# Substitutions in a minibinder against an Agrocybe chitin-binding protein

The target was the chitin-binding type-4 domain-containing protein from Agrocybe chaxingu.

Target sequence: MKNFAVLSLVISTVFFGSTSGHAIVTTPTPRKLGPAASAACGAAVYKVLNSDKTGPFEDNASNVKTFTPGQSIHFLVDIVAHHTGRANVSVVDLKTQKTIGTPLFNWPVYADNNLGPADWVKNETDFTVVLPDLGTHCQQAGTCAIQWWWYATSNKQTYQSCVDFVTP

Starting minibinder: SEAERRFLAVRNSNLPPEALIKALFDVGVELVEEQIRNAGGGVSAEEKQAFVDDALVLLKQVFKERGLPDKARKAHNWKFQKYFQ

In silico complex, binder last:
Amino acid sequence: MKNFAVLSLVISTVFFGSTSGHAIVTTPTPRKLGPAASAACGAAVYKVLNSDKTGPFEDNASNVKTFTPGQSIHFLVDIVAHHTGRANVSVVDLKTQKTIGTPLFNWPVYADNNLGPADWVKNETDFTVVLPDLGTHCQQAGTCAIQWWWYATSNKQTYQSCVDFVTP
Amino acid sequence: SEAERRFLAVRNSNLPPEALIKALFDVGVELVEEQIRNAGGGVSAEEKQAFVDDALVLLKQVFKERGLPDKARKAHNWKFQKYFQ
């Protein structure tokens, strides 16, 4: 409709060289977010990983990490604009698009936009998770990722960022 | 567009950090206001929020290019969101 077409044209002309999402894992290095990921704020589809639809392995071949069970993995997240919601970090099976086990980190309230910068919760953007024992499940690239998943209830948008990994 | 030209002028400027951050705020406001005008009547709260977020993503590029501190960008972004509430 008119609003959608006008928004798409303005975004395309102004943001041509930038396809970053409104929030992203910056460490460890995540999958690249393509235009579909940034435009696919199909917020209700919690099971769909934004980057899966772009053919992510050839784009991420240099970014597949090796993590050992029990390893502490430090995460840094950049939240461009705070929108109150909920979030978690989970291991996901990229082929079934389902989580494996329970969340590695969970925030019942995340990015509360009633808080100013002095009151922002540090562990929302700077935290450590421990990789669980995954047996032989995650030994091939393209099978597993650690997903940071945020549903911004206030604007009904889903933000996702995935770190591809293998275990030895 | 006029807002896009002013954004590029700010991006390419030689302004010192404090003046640059102020100019980025001002041109960011112009970018959002232009999008609202171009969308016409009936802009939903969700559409307005998307315009604000898109501007902040664009401005982040300049903060990174010019080596502006993350603390300054975060303070800028919070003020920017409040301006449109």

All structures and binding outcomes here are computational predictions, and none was measured.

## Variant 1: N77S/W78F

In binder helix 4, Asn77 hydrogen-bonded to the backbone of target Val80, while Trp78 hydrogen-bonded to the backbone of target Leu115 and lay against Gly116, Pro117 and Trp120. The predicted effect of N77S/W78F on binding, judged against the starting design, was a large reduction.

The variant could not be placed reliably on the target. Phenylalanine lacks tryptophan's ring NH and some of its surface, a plausible cost, although neither substitution was tested alone.

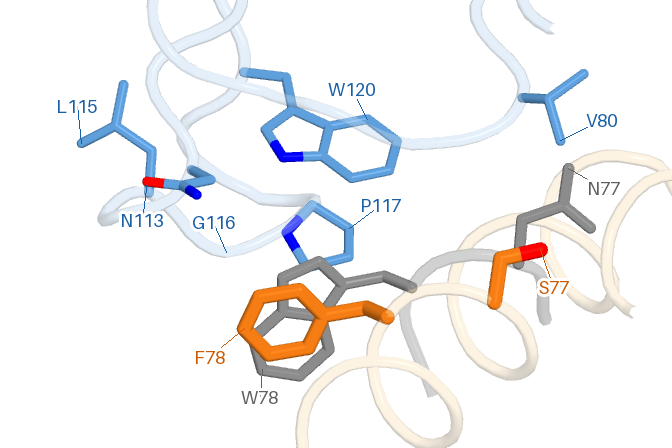
W78F/N77S near target Val80, Leu115, Pro117 and Trp120, with old side chains gray, new ones orange and target residues blue. These views use one predicted model apiece and draw its polar contacts as dashes; the discussion ignores those that don't recur across predictions.

## Variant 2: N38K/Q49T/A50E

Binder Gln49, in helix 3, rested against target His83. Neither its neighbor Ala50 nor Asn38 in helix 2 had a consistent contact. The binder bearing N38K/Q49T/A50E was predicted to outperform the starting design and became the current lead.

The pose shifted, and Glu50 hydrogen-bonded to target Gln157. Thr49 only grazed target His83 and Asn155, and Lys38 made no lasting contact. Glutamate can reach an amide that alanine cannot bond with, which may have helped, but the gain belonged to the substitutions jointly.

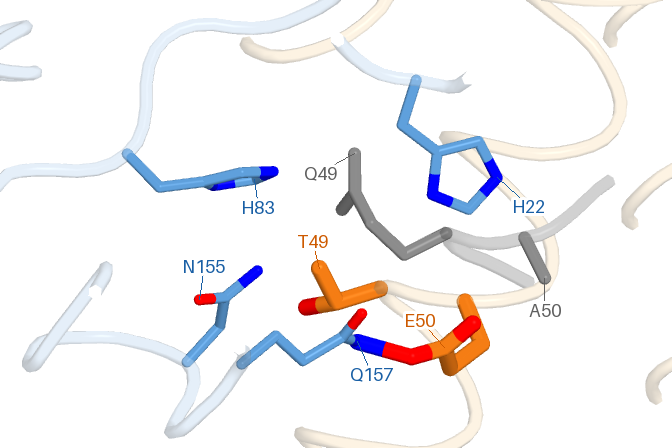
A50E/Q49T near target His22, His83, Asn155 and Gln157.

## Variant 3: T49Q/Q61Y/Q81N

In binder helix 3, Thr49 grazed target His83 and Asn155, and Gln61 brushed target Val14 and Ser18. Gln81, in helix 4, packed against target Ala81 and hydrogen-bonded to the His82 backbone. Under T49Q/Q61Y/Q81N, the predicted interface became much weaker than the current lead's.

Gln49 regained its packing against target His83, but Tyr61 found no stable partner and Asn81 only skimmed target Ala81, His82 and His83. Asparagine, one methylene shorter than glutamine, probably could not reach the backbone.

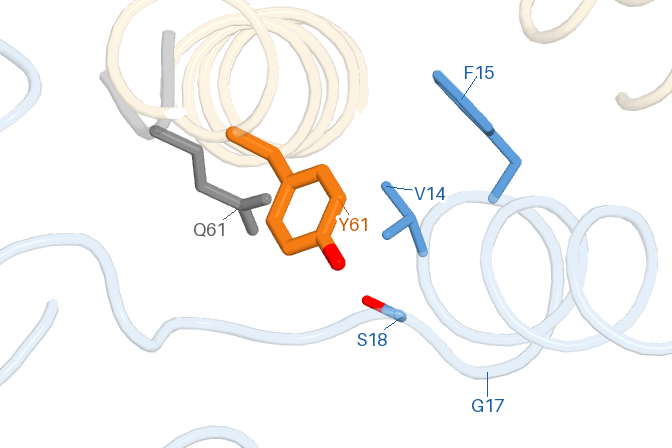
Q61Y near target Val14, Phe15, Gly17 and Ser18.

## Variant 4: R6E/R73Y

Binder Arg6, in helix 1, had no consistent contact, while Arg73 in helix 4 formed a salt bridge with target Asp78. The computed effect of R6E/R73Y on binding, relative to the current lead, was a large reduction.

In a shifted pose, Glu6 remained unengaged, and binder Tyr73 and Lys60 hydrogen-bonded to the backbone of target Val80 and Ile79, respectively. However, binder Val57 left target His22, and binder Gln81 lost its bond to target His82. Those losses may have outweighed the gains.

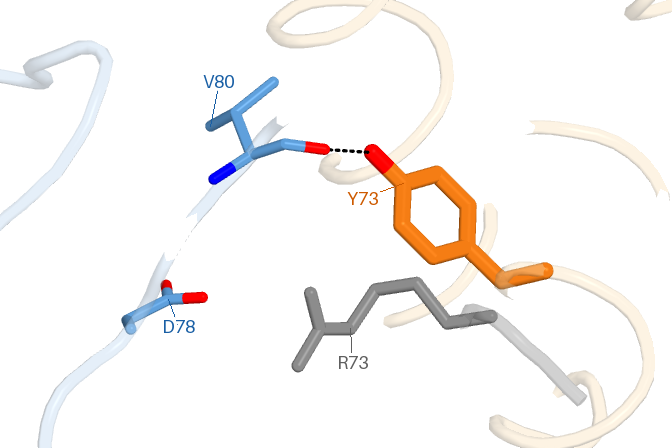
R73Y near target Asp78 and Val80.

## Variant 5: E46W/K60I/N77I

In binder helix 3, Glu46 paired with target Lys156, while Lys60 paired with target Asp78 and touched Ser20. Binder Asn77 bonded to the backbone of target Val80. The binder bearing E46W/K60I/N77I was predicted to underperform the current lead by a wide margin.

Trp46 lay against target Asn155 and Lys156, Ile60 grazed target Val80, and Ile77 met target Ala81. As the pose moved, binder Lys74 took over the salt bridge to Asp78, but binder Val57 lost target His22 and Val80. The added hydrophobic surface apparently did not compensate for the lost polar contacts and displaced packing.

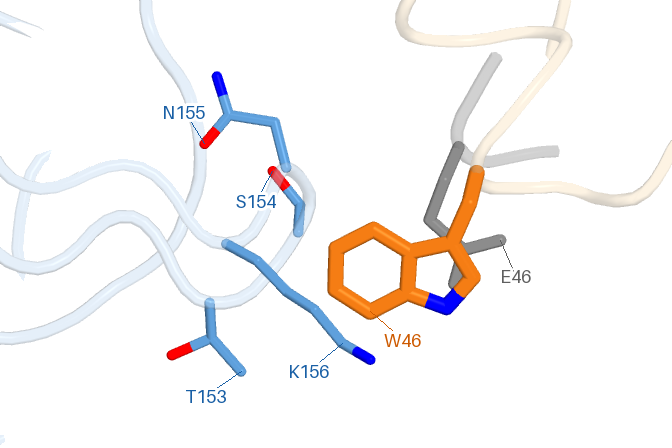
E46W near target Ser154, Asn155 and Lys156.

## Variant 6: E50N/D53N/W78V

Binder Glu50 and Asp53, both in helix 3, hydrogen-bonded to target Gln157 and His83, respectively. Binder Trp78 covered target Asn113, Leu115, Gly116 and Pro117. Under E50N/D53N/W78V, the modelled interface became far weaker than the current lead's.

No dependable pose emerged. Neutral amides generally accept hydrogen bonds less strongly than carboxylates, and valine is too small to cover the loop as tryptophan did. Either could have contributed.

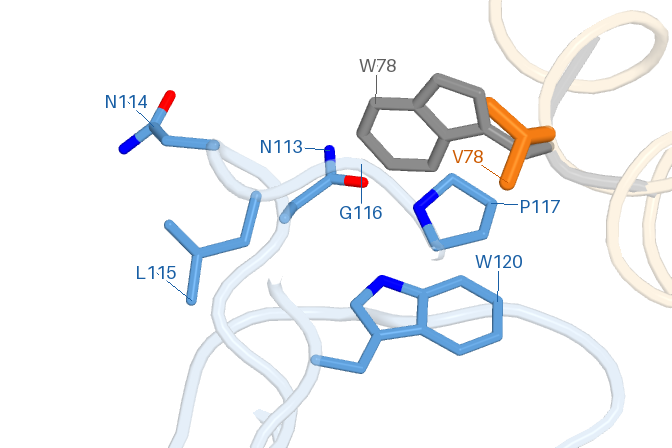
W78V overlaid on the earlier design's pose, near target Asn113, Leu115, Pro117 and Trp120.

## Variant 7: E50K/V57Y/K74M

Binder Glu50 bonded to target Gln157. Further along helix 3, Val57 sat against target His22 and Val80, and in helix 4 Lys74 lay on target Trp120. The predicted effect of E50K/V57Y/K74M, judged against the current lead, was a steep reduction in binding.

The binding mode was left uncertain. Lysine cannot accept a hydrogen bond as glutamate does, tyrosine may have crowded valine's site, and methionine removed a charge beside an aromatic ring.

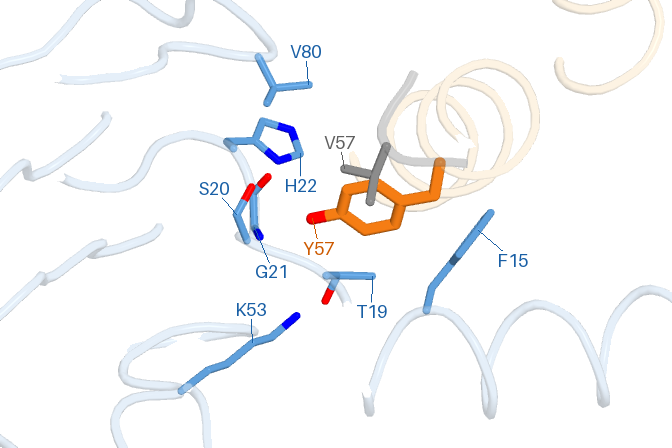
V57Y near target Phe15, Ser20, His22 and Val80.

## Variant 8: K38G/E46Y/R73Y

Binder Lys38 had no lasting contact, whereas Glu46 and Arg73 formed salt bridges with target Lys156 and Asp78, respectively. The binder bearing K38G/E46Y/R73Y underperformed the current lead in the prediction.

Tyr46 packed against target Asn155 and Lys156 and hydrogen-bonded to the latter. Tyr73 only brushed target Val80, and Gly38 stayed unengaged. The shifted pose brought binder Thr49 onto target Asn155 and binder Lys74 onto target Pro117, but separated binder Glu4 from target Ile11 and again broke binder Gln81's backbone bond. That break may have mattered, as may glycine's tendency to loosen helices.

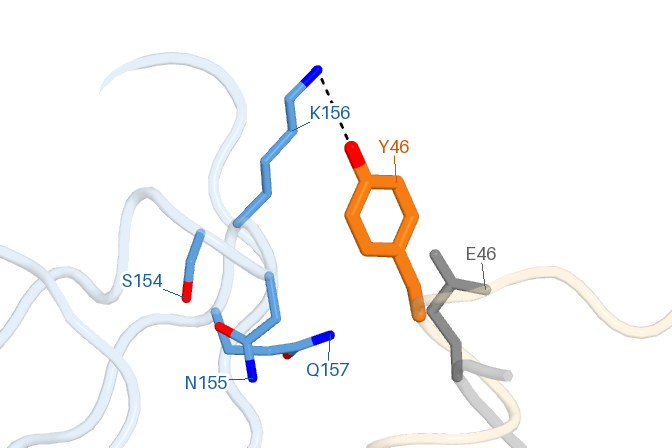
E46Y near target Asn155, Lys156 and Gln157.

## Variant 9: L58A/K74Y

Binder Leu58, in helix 3, packed against Val14 and Phe15 of a target helix, and binder Lys74 rested on target Trp120. Under L58A/K74Y, the interface was predicted to become much weaker than the current lead's.

The variant had no well-defined placement. Alanine would leave a hydrophobic patch less covered, and a rigid tyrosine might not fit where the flexible lysine had.

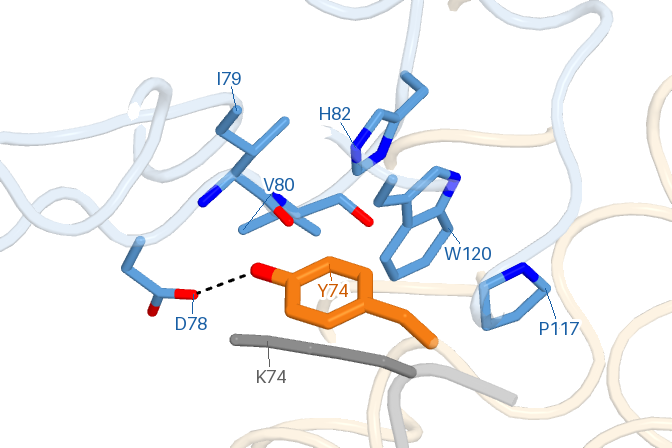
K74Y near target Val80, Pro117 and Trp120.

## Variant 10: W78R/K82G

In binder helix 4, Trp78 lay across target Asn113, Leu115, Gly116 and Pro117, while Lys82 lightly touched target Asn113. The computed effect of W78R/K82G on binding, against the current lead, was a large reduction.

As with the phenylalanine and valine replacements of Trp78, no reliable pose was found. This suggested that the loop favors a broad, uncharged indole ring, although glycine could also have frayed the helix end.

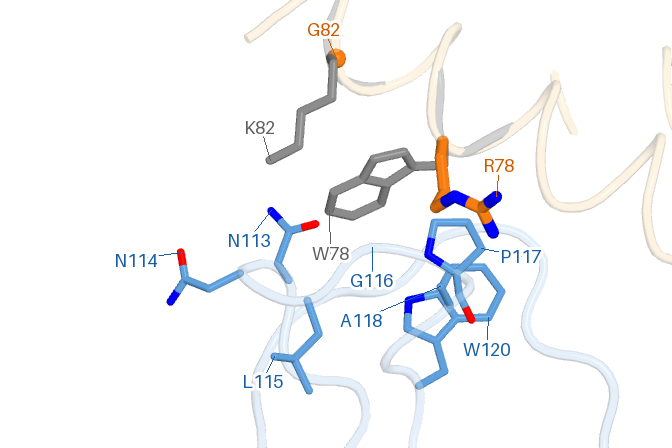
W78R/K82G overlaid on the earlier design's pose, near target Asn113, Leu115, Pro117 and Trp120.

## Variant 11: S1E/Q81F

Ser1, at the binder's N-terminus, had no regular partner. Binder Gln81 touched target Ala81 and bonded to the His82 backbone. The binder bearing S1E/Q81F was predicted to fall far below the current lead.

Its position on the target was unresolved. Q81F seemed the likelier cause, because it put a bulky ring with no hydrogen-bonding group against exposed backbone.

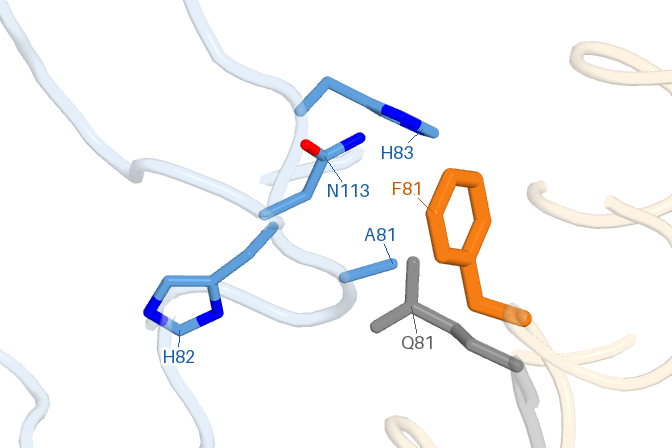
Q81F near target Ala81, His82, His83 and Asn113.

## Variant 12: E46L/L58T/Q81L

Binder Glu46 paired with target Lys156, binder Leu58 covered target Val14 and Phe15, and binder Gln81 engaged target Ala81 and the His82 backbone. Under E46L/L58T/Q81L, the modelled interface became far weaker than the current lead's.

No convincing complex formed. Leucine could supply neither the salt bridge nor the hydrogen bond, while threonine offered less grease to a nonpolar patch. All three substitutions were plausible mismatches.

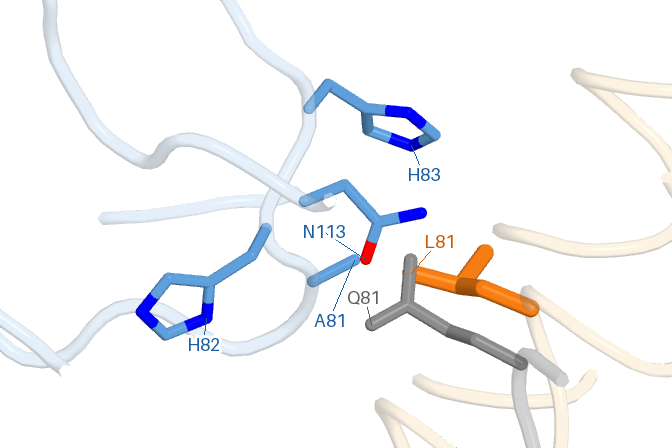
Q81L near target Ala81, His82, His83 and Asn113.

## Variant 13: L8F/E46K/L56F

Leu8, in binder helix 1, grazed target Val10. In helix 3, Glu46 paired with target Lys156 and Leu56 packed against target Val80. The predicted effect of L8F/E46K/L56F on binding, relative to the current lead, was a sharp reduction.

The pose could not be established. Lys46 would face a like charge on target Lys156, and the larger phenylalanines may have disturbed helix packing.

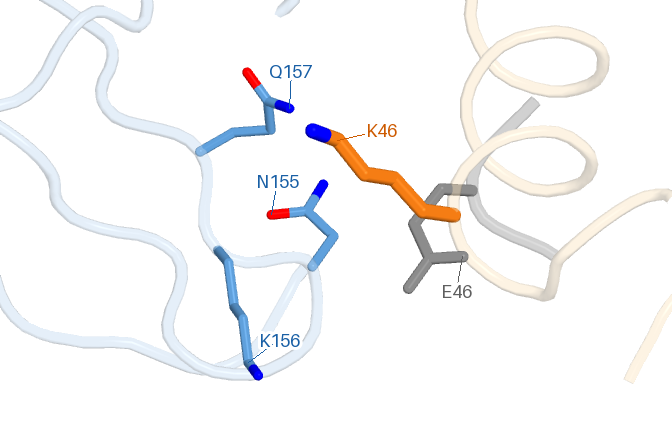
E46K near target Asn155, Lys156 and Gln157.

## Variant 14: R73Y/N77S

Binder Arg73 formed a salt bridge with target Asp78, and Asn77, one helical turn away, bonded to the backbone of target Val80. The binder bearing R73Y/N77S was predicted to outperform the current lead and replaced it.

Tyr73 took over the Val80 backbone bond, while Ser77 had no consistent contact. Binder Lys64 paired with target Asp78, binder Lys60 bonded to the backbone of target Ile79, and binder Thr49 settled against target Asn155. Binder Leu58 lost target Phe15.

Both substitutions had appeared in poorer variants with other partners. Together they may have worked because the small serine made room for tyrosine while lysines satisfied Asp78. Unlike in variants 4 and 8, binder Gln81 also kept its hydrogen bond.

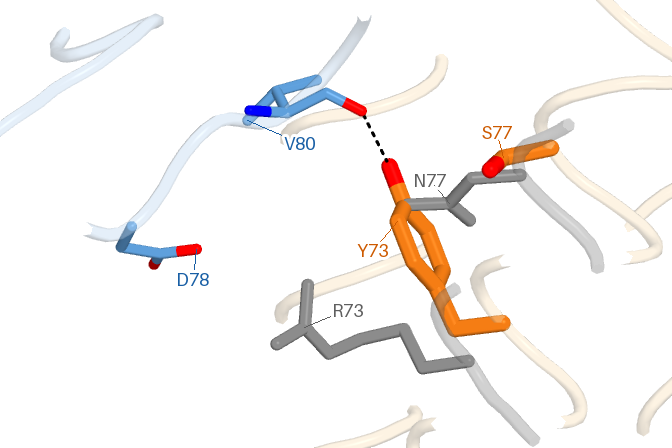
R73Y/N77S near target Asp78 and Val80.

## Variant 15: E46Q/D53Y

In the updated lead, binder Glu46 only brushed target Asn155 and Lys156. Binder Asp53 sat against target His22 and His83, hydrogen-bonding to the latter. Under E46Q/D53Y, the predicted interface became much weaker than the current lead's.

No trustworthy pose was obtained. With Glu46 so lightly engaged, the likelier explanation was that tyrosine crowded the histidines and removed their carboxylate partner.

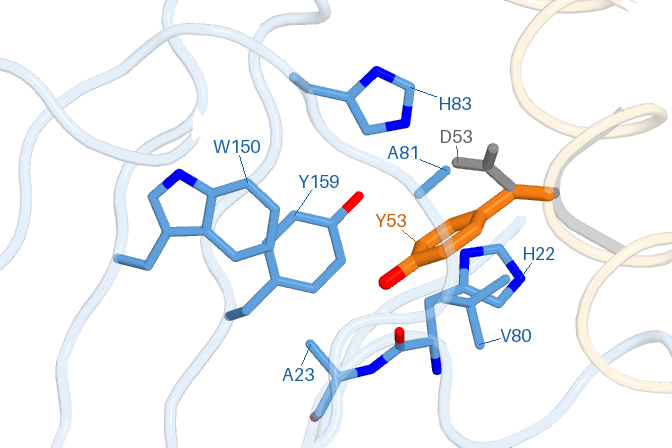
D53Y overlaid on the earlier design's pose, near target His22, Val80, His83 and Tyr159.

## Variant 16: D53E/L56N/Q81R

Binder Asp53 engaged target His22 and His83, binder Leu56 packed against target Val80, and binder Gln81 held target Ala81 and the His82 backbone. The computed effect of D53E/L56N/Q81R on binding, judged against the current lead, was a large reduction.

The variant lacked a settled pose. Glutamate and arginine may have been too long for their hydrogen-bonding sites, and asparagine put a polar group against a nonpolar valine.

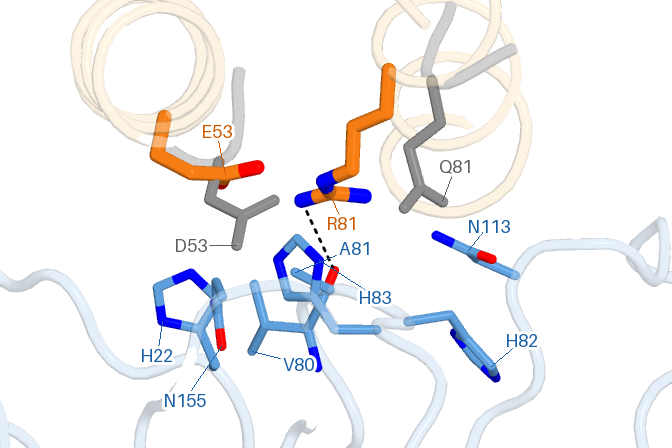
D53E/Q81R near target His22, Ala81, His82 and His83.

## Final design and the target's preferences

Variant 14 was the best overall, carrying N38K/Q49T/A50E/R73Y/N77S. It had a confidently modelled interface and was predicted to bind far better than the starting design.

Final sequence: SEAERRFLAVRNSNLPPEALIKALFDVGVELVEEQIRKAGGGVSAEEKTEFVDDALVLLKQVFKERGLPDKAYKAHSWKFQKYFQ

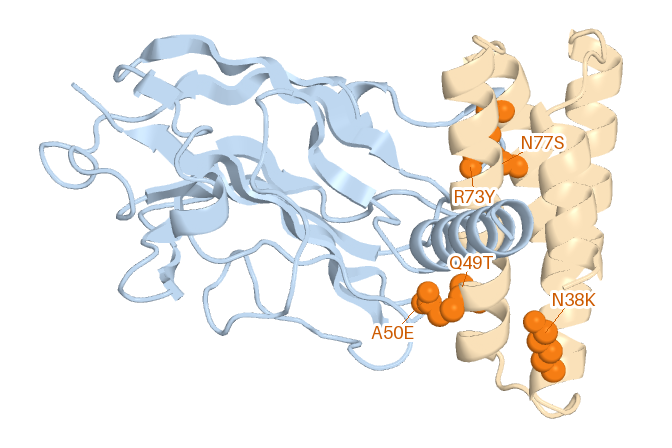
The final complex, with the target pale blue, the binder pale orange and side chains that differ from the start as orange spheres.

Binder helices 3 and 4 carried most of the interface. Because substitutions always came in groups, the preferences at individual positions remain inferences.

On helix 3, the predictions favored carboxylates at 50, 53 and 54, hydrogen-bonding to target Gln157, His83 and His22, respectively, although Asp54 was never varied. They also favored aliphatic Leu56 and Val57 against target Val80, and lysines at 60 and 64 beside target Asp78.

On helix 4, they favored Tyr73 bonding to the target's Val80 backbone with a small serine at 77, Lys74 on target Trp120, Trp78 across the target's Leu115–Pro117 stretch, and Gln81 reaching the target's His82 backbone.

The predictions argued against replacing binder Asp53, Trp78 or Gln81, since every variant that did so fared far worse, even with a similar side chain. They also discouraged aromatic bulk at binder positions 56 and 57, shrinking Leu58, and positive charge at 46 or 50.